A Minibinder on a YdbH Domain-Containing Protein

The target is a YdbH domain-containing protein from Pseudomonadaceae; the chain used here may be only one domain of it.

Target sequence: RLCWQTLQSGLFGGQASVPAGSIRLGQAEQKFALRIQGIQLGEIFRVYPAEGLAGEGALDGELPLMLNRWKPSVSGGQVKAREPGYLRFRSAKIEALGRSNPGMKLVADALDDFHYDVLQSSVDYHENGKLLLGLRLQGSNPDLEKGRPVNLNVNLEEDIPALLTSLQLSDRVSETIRQRVQERMQKRKASAP

The starting binder is a minibinder of 63 residues, built largely from β-strands.

Starting design: MKKFRVGDIEYYQEKDEETNSLNFEIQESPTRKLYIEISPREDEAEDYELVEEDGFYYVKKKD

In silico complex, binder last:
């Protein structure tokens, strides 16, 4: 049996913590009340750079974490921005759709530089690796319609294992190709008269 | 909710006349689906109307 007093670690410019508790290594199901405080949105995007994503803001939240045979899940997680900030999401697909759909163009333009006064999100992560975010934003893009405030709600569904596998395969293929090119260039040098 | 296609991209659009909101469902990447709602703030909702032109819904300011 492993016991701890409050576990705390720095993460993304803020803190992540778990209240005092214990686990028994033979148990399949383990529950942790993960708390985050002051997690910097900009640090998340710096460490995990996603195409077209940027932002700033301090996030606080609570994530009911469960490990079932070491498979993680989160049910009923909640995150909110401590104070106003901004979020930018420049999706090539959304921008392309915005060229032919005036409503989608409004979405694309709002996301180009969205200064939020309120940012909240539900967080669910299923054992099968599906992430669900219920993002709720209130704010404006100051360059859009004289900074007129809007409500922007985004429910995101992401297949995390498929995403990570795709990224790892891309990295491994690029490295393998680079190594094969270097080896081929060396063999050509060795056989040249 | 109406289905639209631009190239290989399919998306869905729906209107909500009570809130003058536009709702979209889009497969943004092979691993990511988004449901997006954009609406005016409640104190400005009466200044806008929901318009349909060429099969698309959008929000237009009155005047």
């Amino acid at each position: 049996r492993l016991c701890w007093q409050t576990l705390q670690s720095g993460l993304f410019g803020g803190q992540a913590s778990v209240p005092a508790g214990s686990i028994r290594l033979g148990q399949a199901e383990q529950k942790f009340a993960l708390r985050i405080q002051g997690i910097q949105l900009g640090e998340i995007f710096r460490v995990y750079p996603a195409e077209g994503l940027a932002g700033e803001g301090a996030l606080d939240g609570e994530l009911p974490l469960m490990l079932n045979r070491w498979k993680p899940s989160v049910s009923g997680g909640q995150v909110k921005a401590r104070e106003p900030g901004y979020l930018r999401f420049r999706s090539a697909k959304i921008e392309a759709l915005g060229r032919s759909n005036p409503g989608m163009k409004l979405v694309a333009d709002a996301l180009d530089d969205f200064h939020y006064d309120v940012l909240q999100s539900s967080v669910d992560y299923h054992e099968n690796g599906k992430l669900l975010l219920g993002l709720r934003l209130q704010g404006s893009n100051p360059d859009l319609e004289k900074g007129r405030p809007v409500n922007l709600n985004v429910n995101l569904e992401e297949d995390i294992p498929a995403l990570l596998t795709s990224l790892q395969l891309s990295d491994r293929v690029s490295e393998t190709i680079r190594q094969r090119v270097q080896e081929r260039m060396q063999k050509r040098k060795a056989s040249a008269p | 909710m109406k289905k639209f296609r631009v190239g290989d991209i399919e998306y869905y659009q729906e209107k909500d006349e009570e809130t003058n909101s536009l709702n979209f469902e889009i497969q943004e990447s092979p691993t990511r689906k988004l449901y997006i709602e954009i609406s005016p703030r409640e104190d400005e909702a009466e200044d806008y109307e929901l318009v349909e032109e060429d099969g698309f819904y959008y929000v237009k300011k009155k005047d």

The structures are models, and whether each change helps or harms binding is likewise a computed prediction that no experiment has tested.

The starting design sits against two features of the target. Its fourth strand runs along a target strand: the backbones of binder Lys33, Tyr35, Glu37 and Ser39 hydrogen-bond with those of target Glu157, Asn155, Asn153 and Asn151. Between them, binder Leu34, Ile36 and Ile38 meet target Leu156, Val154, Val107, Leu106 and Leu152. The other strands cover a helical region of the target, where binder Val6, Ile9, Tyr11 and Ile26 gather around Leu97, Phe24 reaches Met104, and Phe56 and Tyr58 lie against Pro102. At one edge, binder Arg32 forms a salt bridge with target Glu158.

1. The first variant has tyrosine in place of Phe24, valine in place of Ile36 and glutamate in place of Ile38. Predicted binding is weaker, so the working design stays as it was. Tyr24 gains a hydrogen bond to the backbone of target Met104 but loses contact with Val107, while Val36 keeps its neighbors. Glu38 still touches Leu106, Val107 and Leu152 and adds a salt bridge with target Arg148. A likely reason for the loss is the charge placed among nonpolar side chains, though the three changes are not separated.

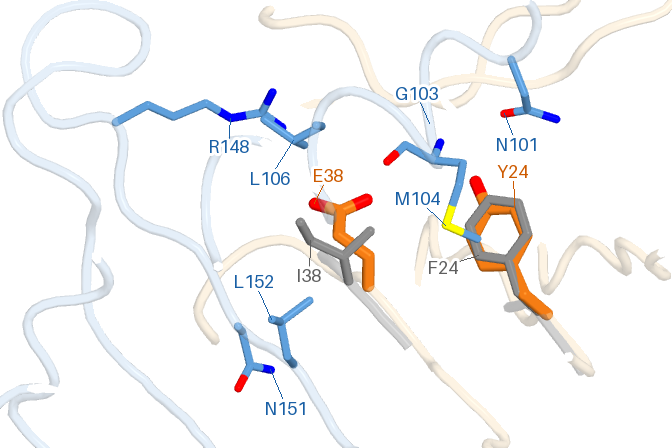
Glutamate in place of Ile38 and tyrosine in place of Phe24, with the old side chains gray, the new ones orange and target residues including Leu106, Leu152, Arg148 and Met104 blue. Dashes in these pictures mark polar contacts in a single prediction; the text counts only contacts that most of the models share.

2. Next comes valine in place of Thr31, in a binder loop. Predicted affinity is about the same, and the change is not kept. Thr31 hydrogen-bonds to target Glu158, and valine cannot. Val31 does keep the backbone pairing with Asp159 and the contacts with Ala162 and Leu163, which may be why so little changes.

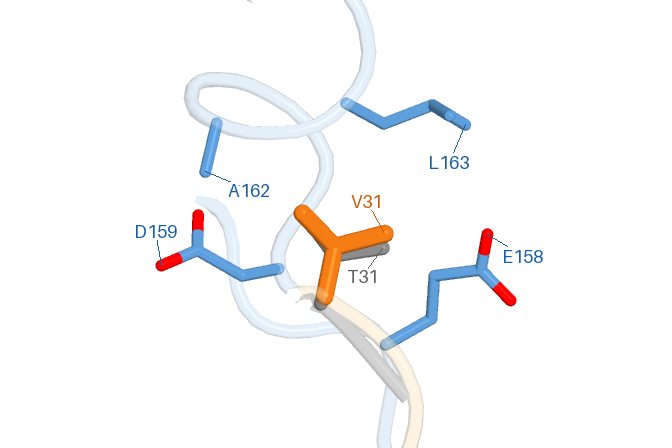
Valine in place of Thr31, near target Glu158, Asp159, Ala162 and Leu163.

3. This variant combines serine in place of Gln13, isoleucine in place of Lys33 and tyrosine in place of Phe56. Together they leave predicted binding essentially unchanged, and the working design stands. Ser13 loses the hydrogen bond that Gln13 makes to target Asn101. Ile33 keeps the backbone pairing with Glu157, and Tyr56 touches Ser100 as well as Asn101 and Pro102. Gains and losses may cancel here, but the set cannot show it.

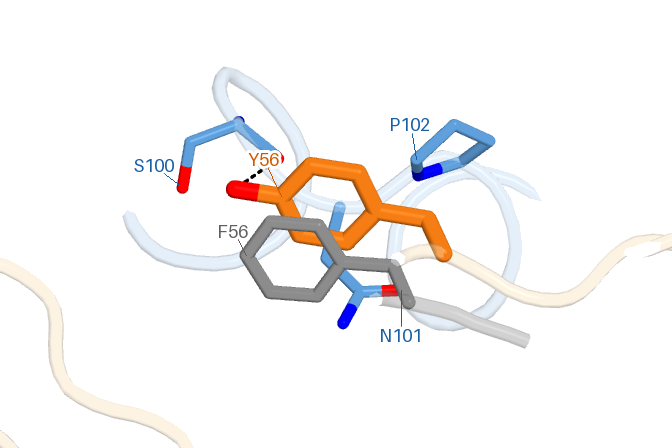
Tyrosine in place of Phe56, beside target Ser100, Asn101 and Pro102.

4. Phenylalanine in place of Leu34, glutamine in place of Arg41 and tyrosine in place of Phe56 are tried together. The set is computed to be neither favorable nor unfavorable, and none of it is carried forward. Phe34 spreads from Leu156 to target Phe89 and Val154, as its larger aromatic ring allows. Gln41 stays near Pro149 and Val150 and hydrogen-bonds to the backbone of Val150, while Tyr56 does the same to the backbone of Ser100. These added contacts bring no predicted gain, and the contacts do not explain why.

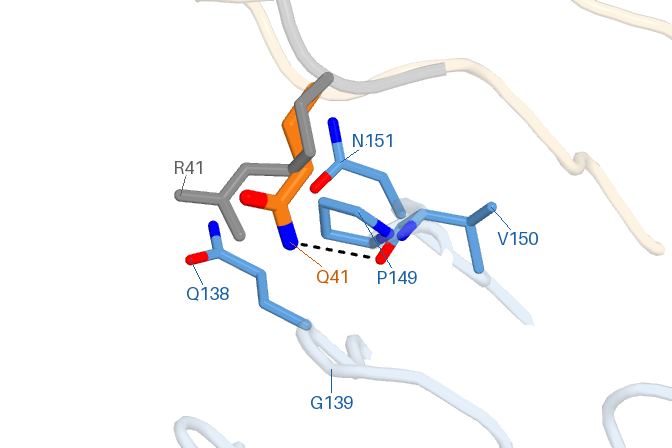
Glutamine in place of Arg41, close to target Pro149 and Val150.

5. Aspartate replaces Glu44 in a loop at the rim. No real difference in predicted affinity follows, and Glu44 remains. Both side chains are acidic, and each only grazes target Pro149. With the charge retained and so little contact at stake, a neutral result is unsurprising.

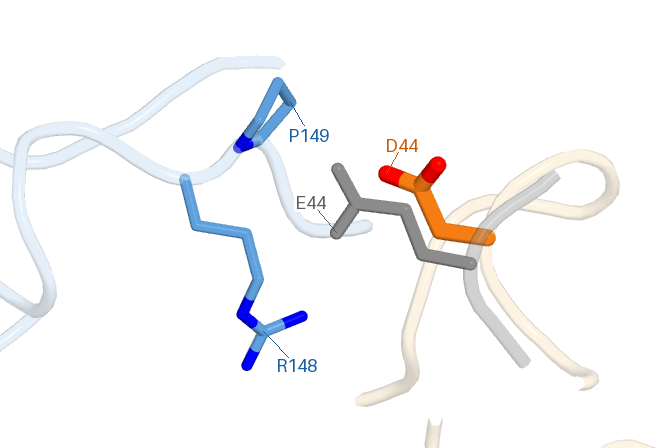
Aspartate in place of Glu44, near target Arg148 and Pro149.

6. Glutamine in place of Tyr35 is a single change in the middle of the fourth strand. Predicted binding holds level, and the working design keeps its tyrosine. Tyr35 lies against target Asn155 and Glu157; Gln35 gives up those side-chain contacts. The backbone hydrogen bond with Asn155 survives, which may account for the tolerance.

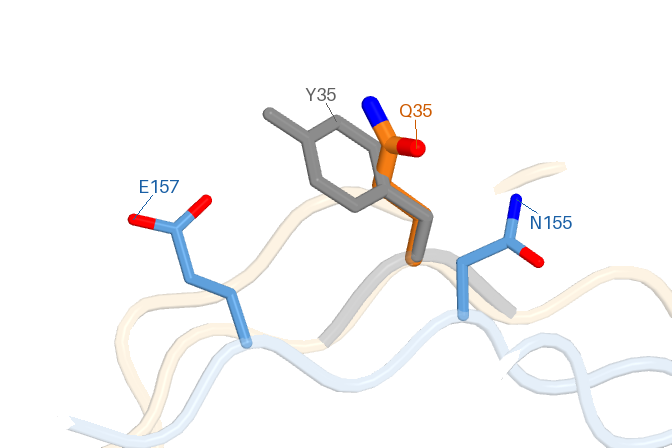
Glutamine in place of Tyr35, facing target Asn155 and Glu157.

7. Arginine in place of Tyr35 tests the same position with a positive charge. Again predicted affinity hardly moves, and the change is set aside. Arg35 keeps the backbone pairing with Asn155 but makes no steady side-chain contact, not even with the acidic Glu157 nearby. As with glutamine, the retained backbone bond is a plausible reason that little is lost.

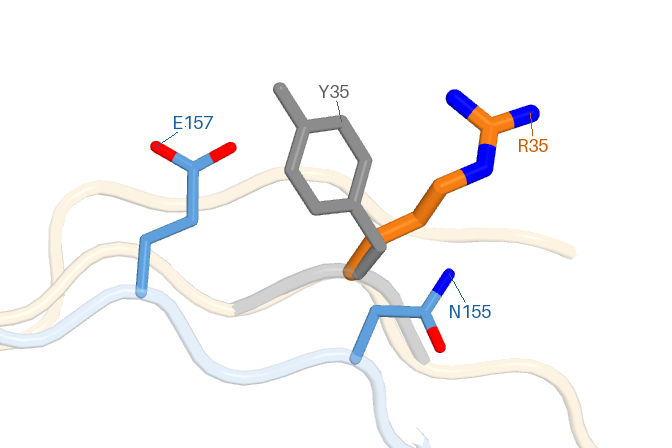
Arginine in place of Tyr35, facing target Asn155 and Glu157.

8. Here phenylalanine takes the place of Tyr11, asparagine that of Ile26 and asparagine that of Lys33. The combination is computed to be unfavorable, so the working design is unchanged. Phe11 still meets target Leu97 but loses contact with Asn101, including a hydrogen bond. Asn26 drops Ile26's contact with Leu97, and binder Ile9 nearby loses its hold on Lys93 and Leu97. Asn33 keeps its backbone pairing. A polar side chain replacing a nonpolar one beside Leu97 is a likely contributor, but its share cannot be isolated.

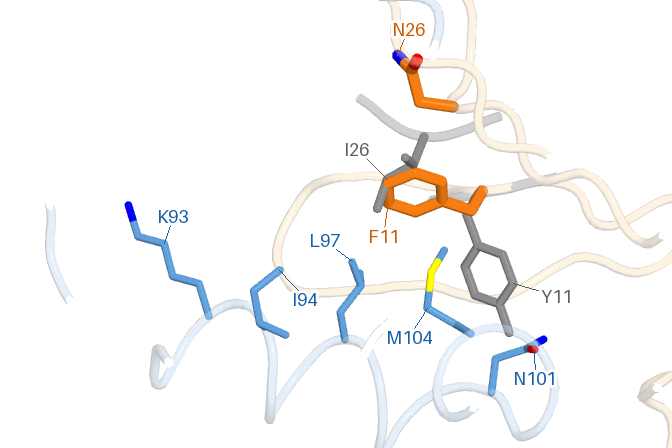
Phenylalanine in place of Tyr11 and asparagine in place of Ile26, around target Leu97, Asn101 and Lys93.

9. Glycine in place of Leu34, phenylalanine in place of Tyr48 and methionine in place of Phe56 make up the next variant. Predicted binding comes out about equal, and the working design is retained. Gly34, lacking a side chain, gives up the contact with target Leu156. Phe48 stays against Arg148, and Met56 stays against Asn101 and Pro102. Elsewhere binder Glu28 forms a salt bridge with target Lys93, which may help to offset the loss.

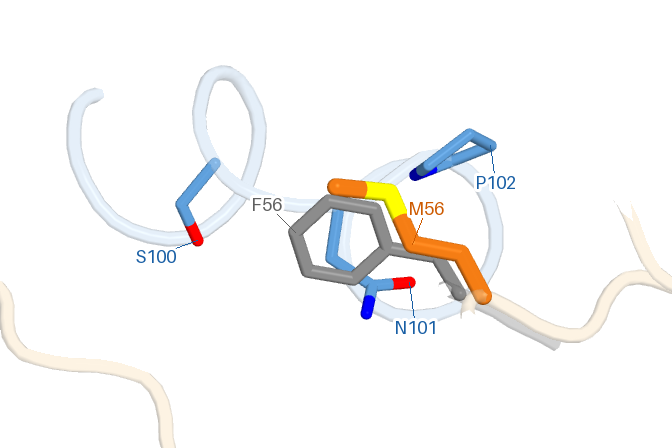
Methionine in place of Phe56, beside target Ser100, Asn101 and Pro102.

10. This variant carries leucine in place of Ile26, lysine in place of Arg32 and valine in place of Ile38. It shows no clear change in predicted affinity and is not adopted. Leu26 touches target Leu97 only lightly, Lys32 preserves the salt bridge with Glu158, and Val38 keeps contact with Leu106, Val107 and Leu152. Each change conserves charge or nonpolar character, which fits the neutral outcome.

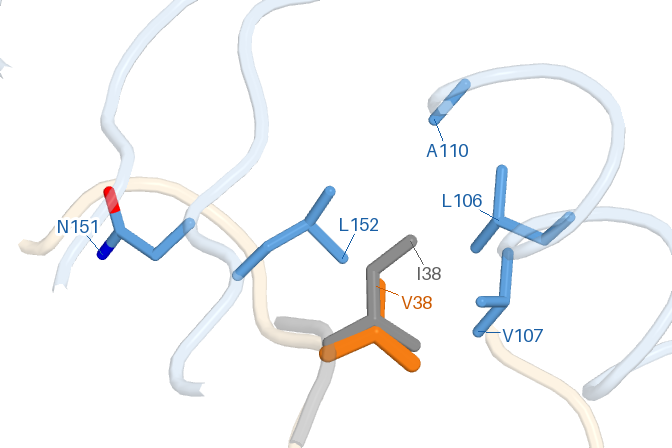
Valine in place of Ile38, among target Leu106, Val107 and Leu152.

11. Asparagine in place of Gln27, proline in place of Glu28 and glycine in place of Arg41 are introduced together. Predicted binding stays where it was, and so does the working design. Pro28 loses the contacts with target Ser91 but takes up, through its backbone, a hydrogen bond to Lys93 like the one Gln27 had made. Gly41 exchanges Arg41's side-chain contacts for backbone pairing with Pro149. These substitute bonds may balance what is lost.

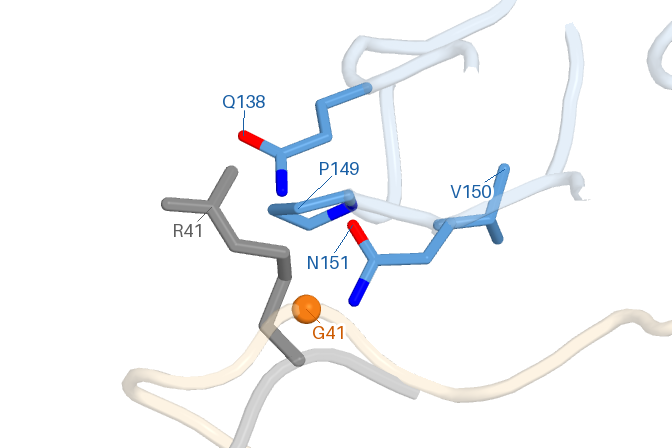
Glycine in place of Arg41, near target Pro149 and Val150.

12. Glutamine in place of Glu37 removes a negative charge from the fourth strand. The effect on predicted affinity is negligible, and Glu37 stays. Both residues pair through the backbone with target Asn153 and also hydrogen-bond to it. Asparagine is uncharged, so the charge may matter little here.

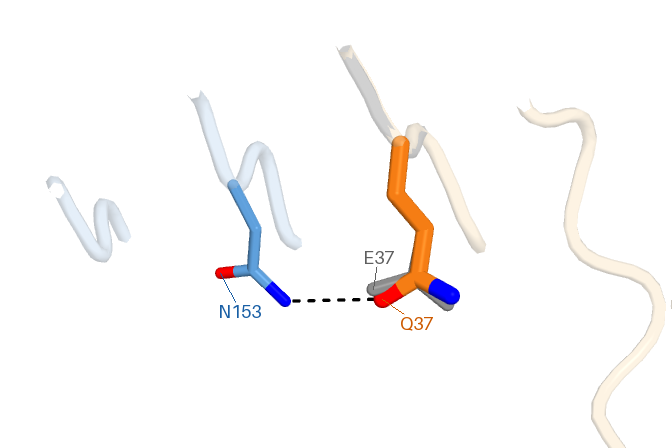
Glutamine in place of Glu37, opposite target Asn153.

13. Tyrosine in place of Phe56 now appears alone. Predicted binding is stronger, and Tyr56 enters the working design. Phe56 rests on target Asn101 and Pro102; Tyr56 keeps both and reaches Ser100. Tyrosine retains the aromatic ring and adds a polar hydroxyl, which plausibly suits this mixed surface. The earlier sets containing this change showed no gain, perhaps because their other changes offset it.

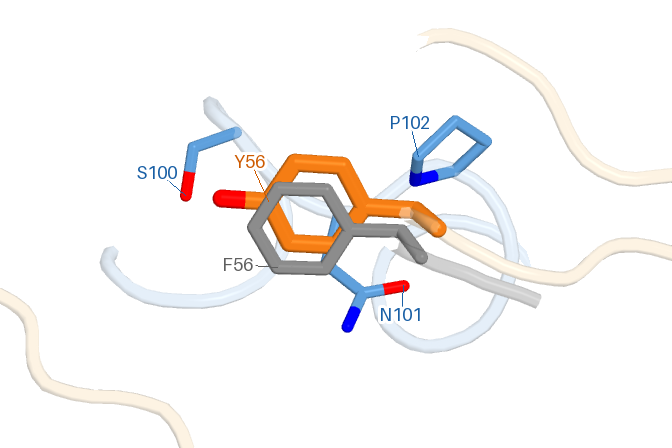
Tyrosine in place of Phe56 as a single change, beside target Ser100, Asn101 and Pro102.

14. To the design with Tyr56, this variant adds phenylalanine in place of Glu28, alanine in place of Arg41 and phenylalanine in place of Val59. Predicted affinity is higher, and all three changes are carried forward. Phe28 gives up Glu28's hydrogen bond to target Ser91 but contacts Phe89, Lys93, Ile94 and Leu97. Ala41 loses Val150 yet gains backbone pairing with Pro149, and Phe59 reaches Leu106, where Val59 had no steady contact. Added nonpolar contact from the two phenylalanines is a reasonable explanation, though no single change can claim the gain.

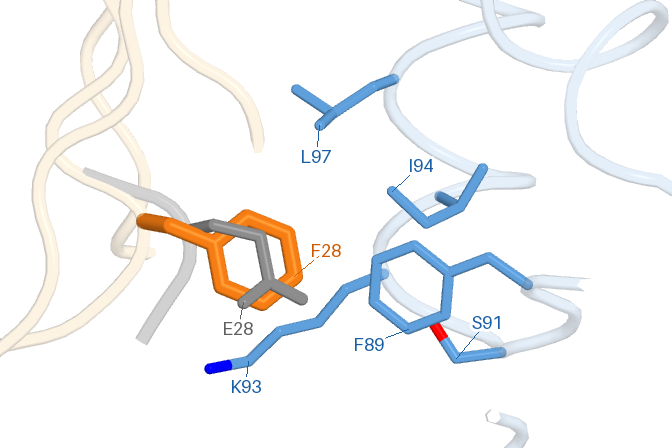
Phenylalanine in place of Glu28, near target Phe89, Lys93, Ile94 and Leu97.

15. Asparagine in place of Gln27, isoleucine in place of Lys33 and glutamate in place of Asp43 are tried on this improved design. Predicted binding is much the same, and none is kept. Neither Gln27 nor Asn27 holds a steady contact here, Ile33 preserves the backbone pairing with target Glu157, and Glu43 only skims Pro149. With so little contact altered, a level result is reasonable.

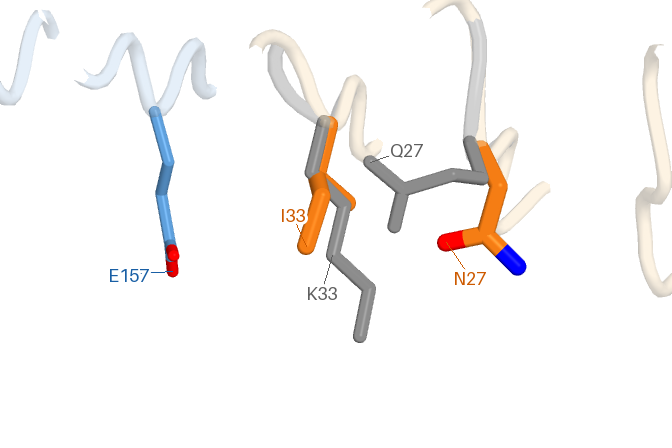
Isoleucine in place of Lys33 and asparagine in place of Gln27, with target Glu157 shown.

The best design overall is the fourteenth variant, with Phe28, Ala41, Tyr56 and Phe59. Its predicted binding is far stronger than that of the starting design.

Final design: MKKFRVGDIEYYQEKDEETNSLNFEIQFSPTRKLYIEISPAEDEAEDYELVEEDGYYYFKKKD

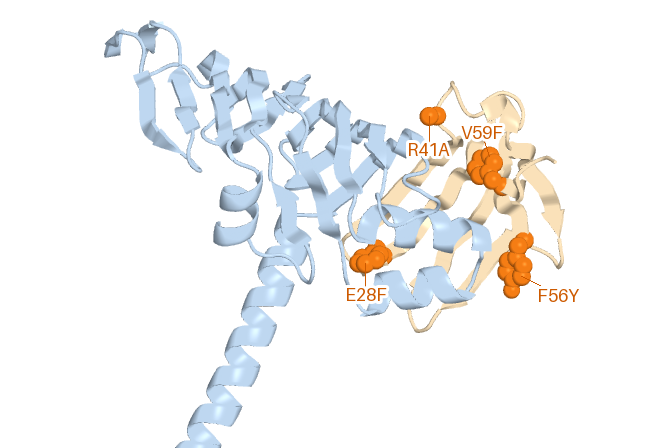
The whole final complex, with the target pale blue, the binder pale orange and the side chains that differ from the start shown as orange spheres.

What the predictions favor is a binder strand paired with target residues 151 to 157, with nonpolar side chains facing the target's core patch. At position 38, isoleucine or valine suits Leu106, Val107 and Leu152, whereas glutamate appears only in a weaker set and is best avoided. At position 26, a nonpolar residue is the safer choice near Leu97, since asparagine also belongs to a weaker set. Position 56 has the clearest lesson: tyrosine, tested alone, is preferred to phenylalanine beside Ser100, Asn101 and Pro102. Phenylalanine at 28 and 59 is promising against Leu97 and Leu106, but its benefit is not separated from that of Ala41. Position 35 tolerates glutamine or arginine while its backbone bond to Asn155 persists, and position 37 accepts glutamate or glutamine opposite Asn153. At position 32, a positive charge, arginine or lysine, keeps the salt bridge with Glu158. More contacts alone are no guarantee of a predicted gain, as the larger side chain at position 34 shows within its set.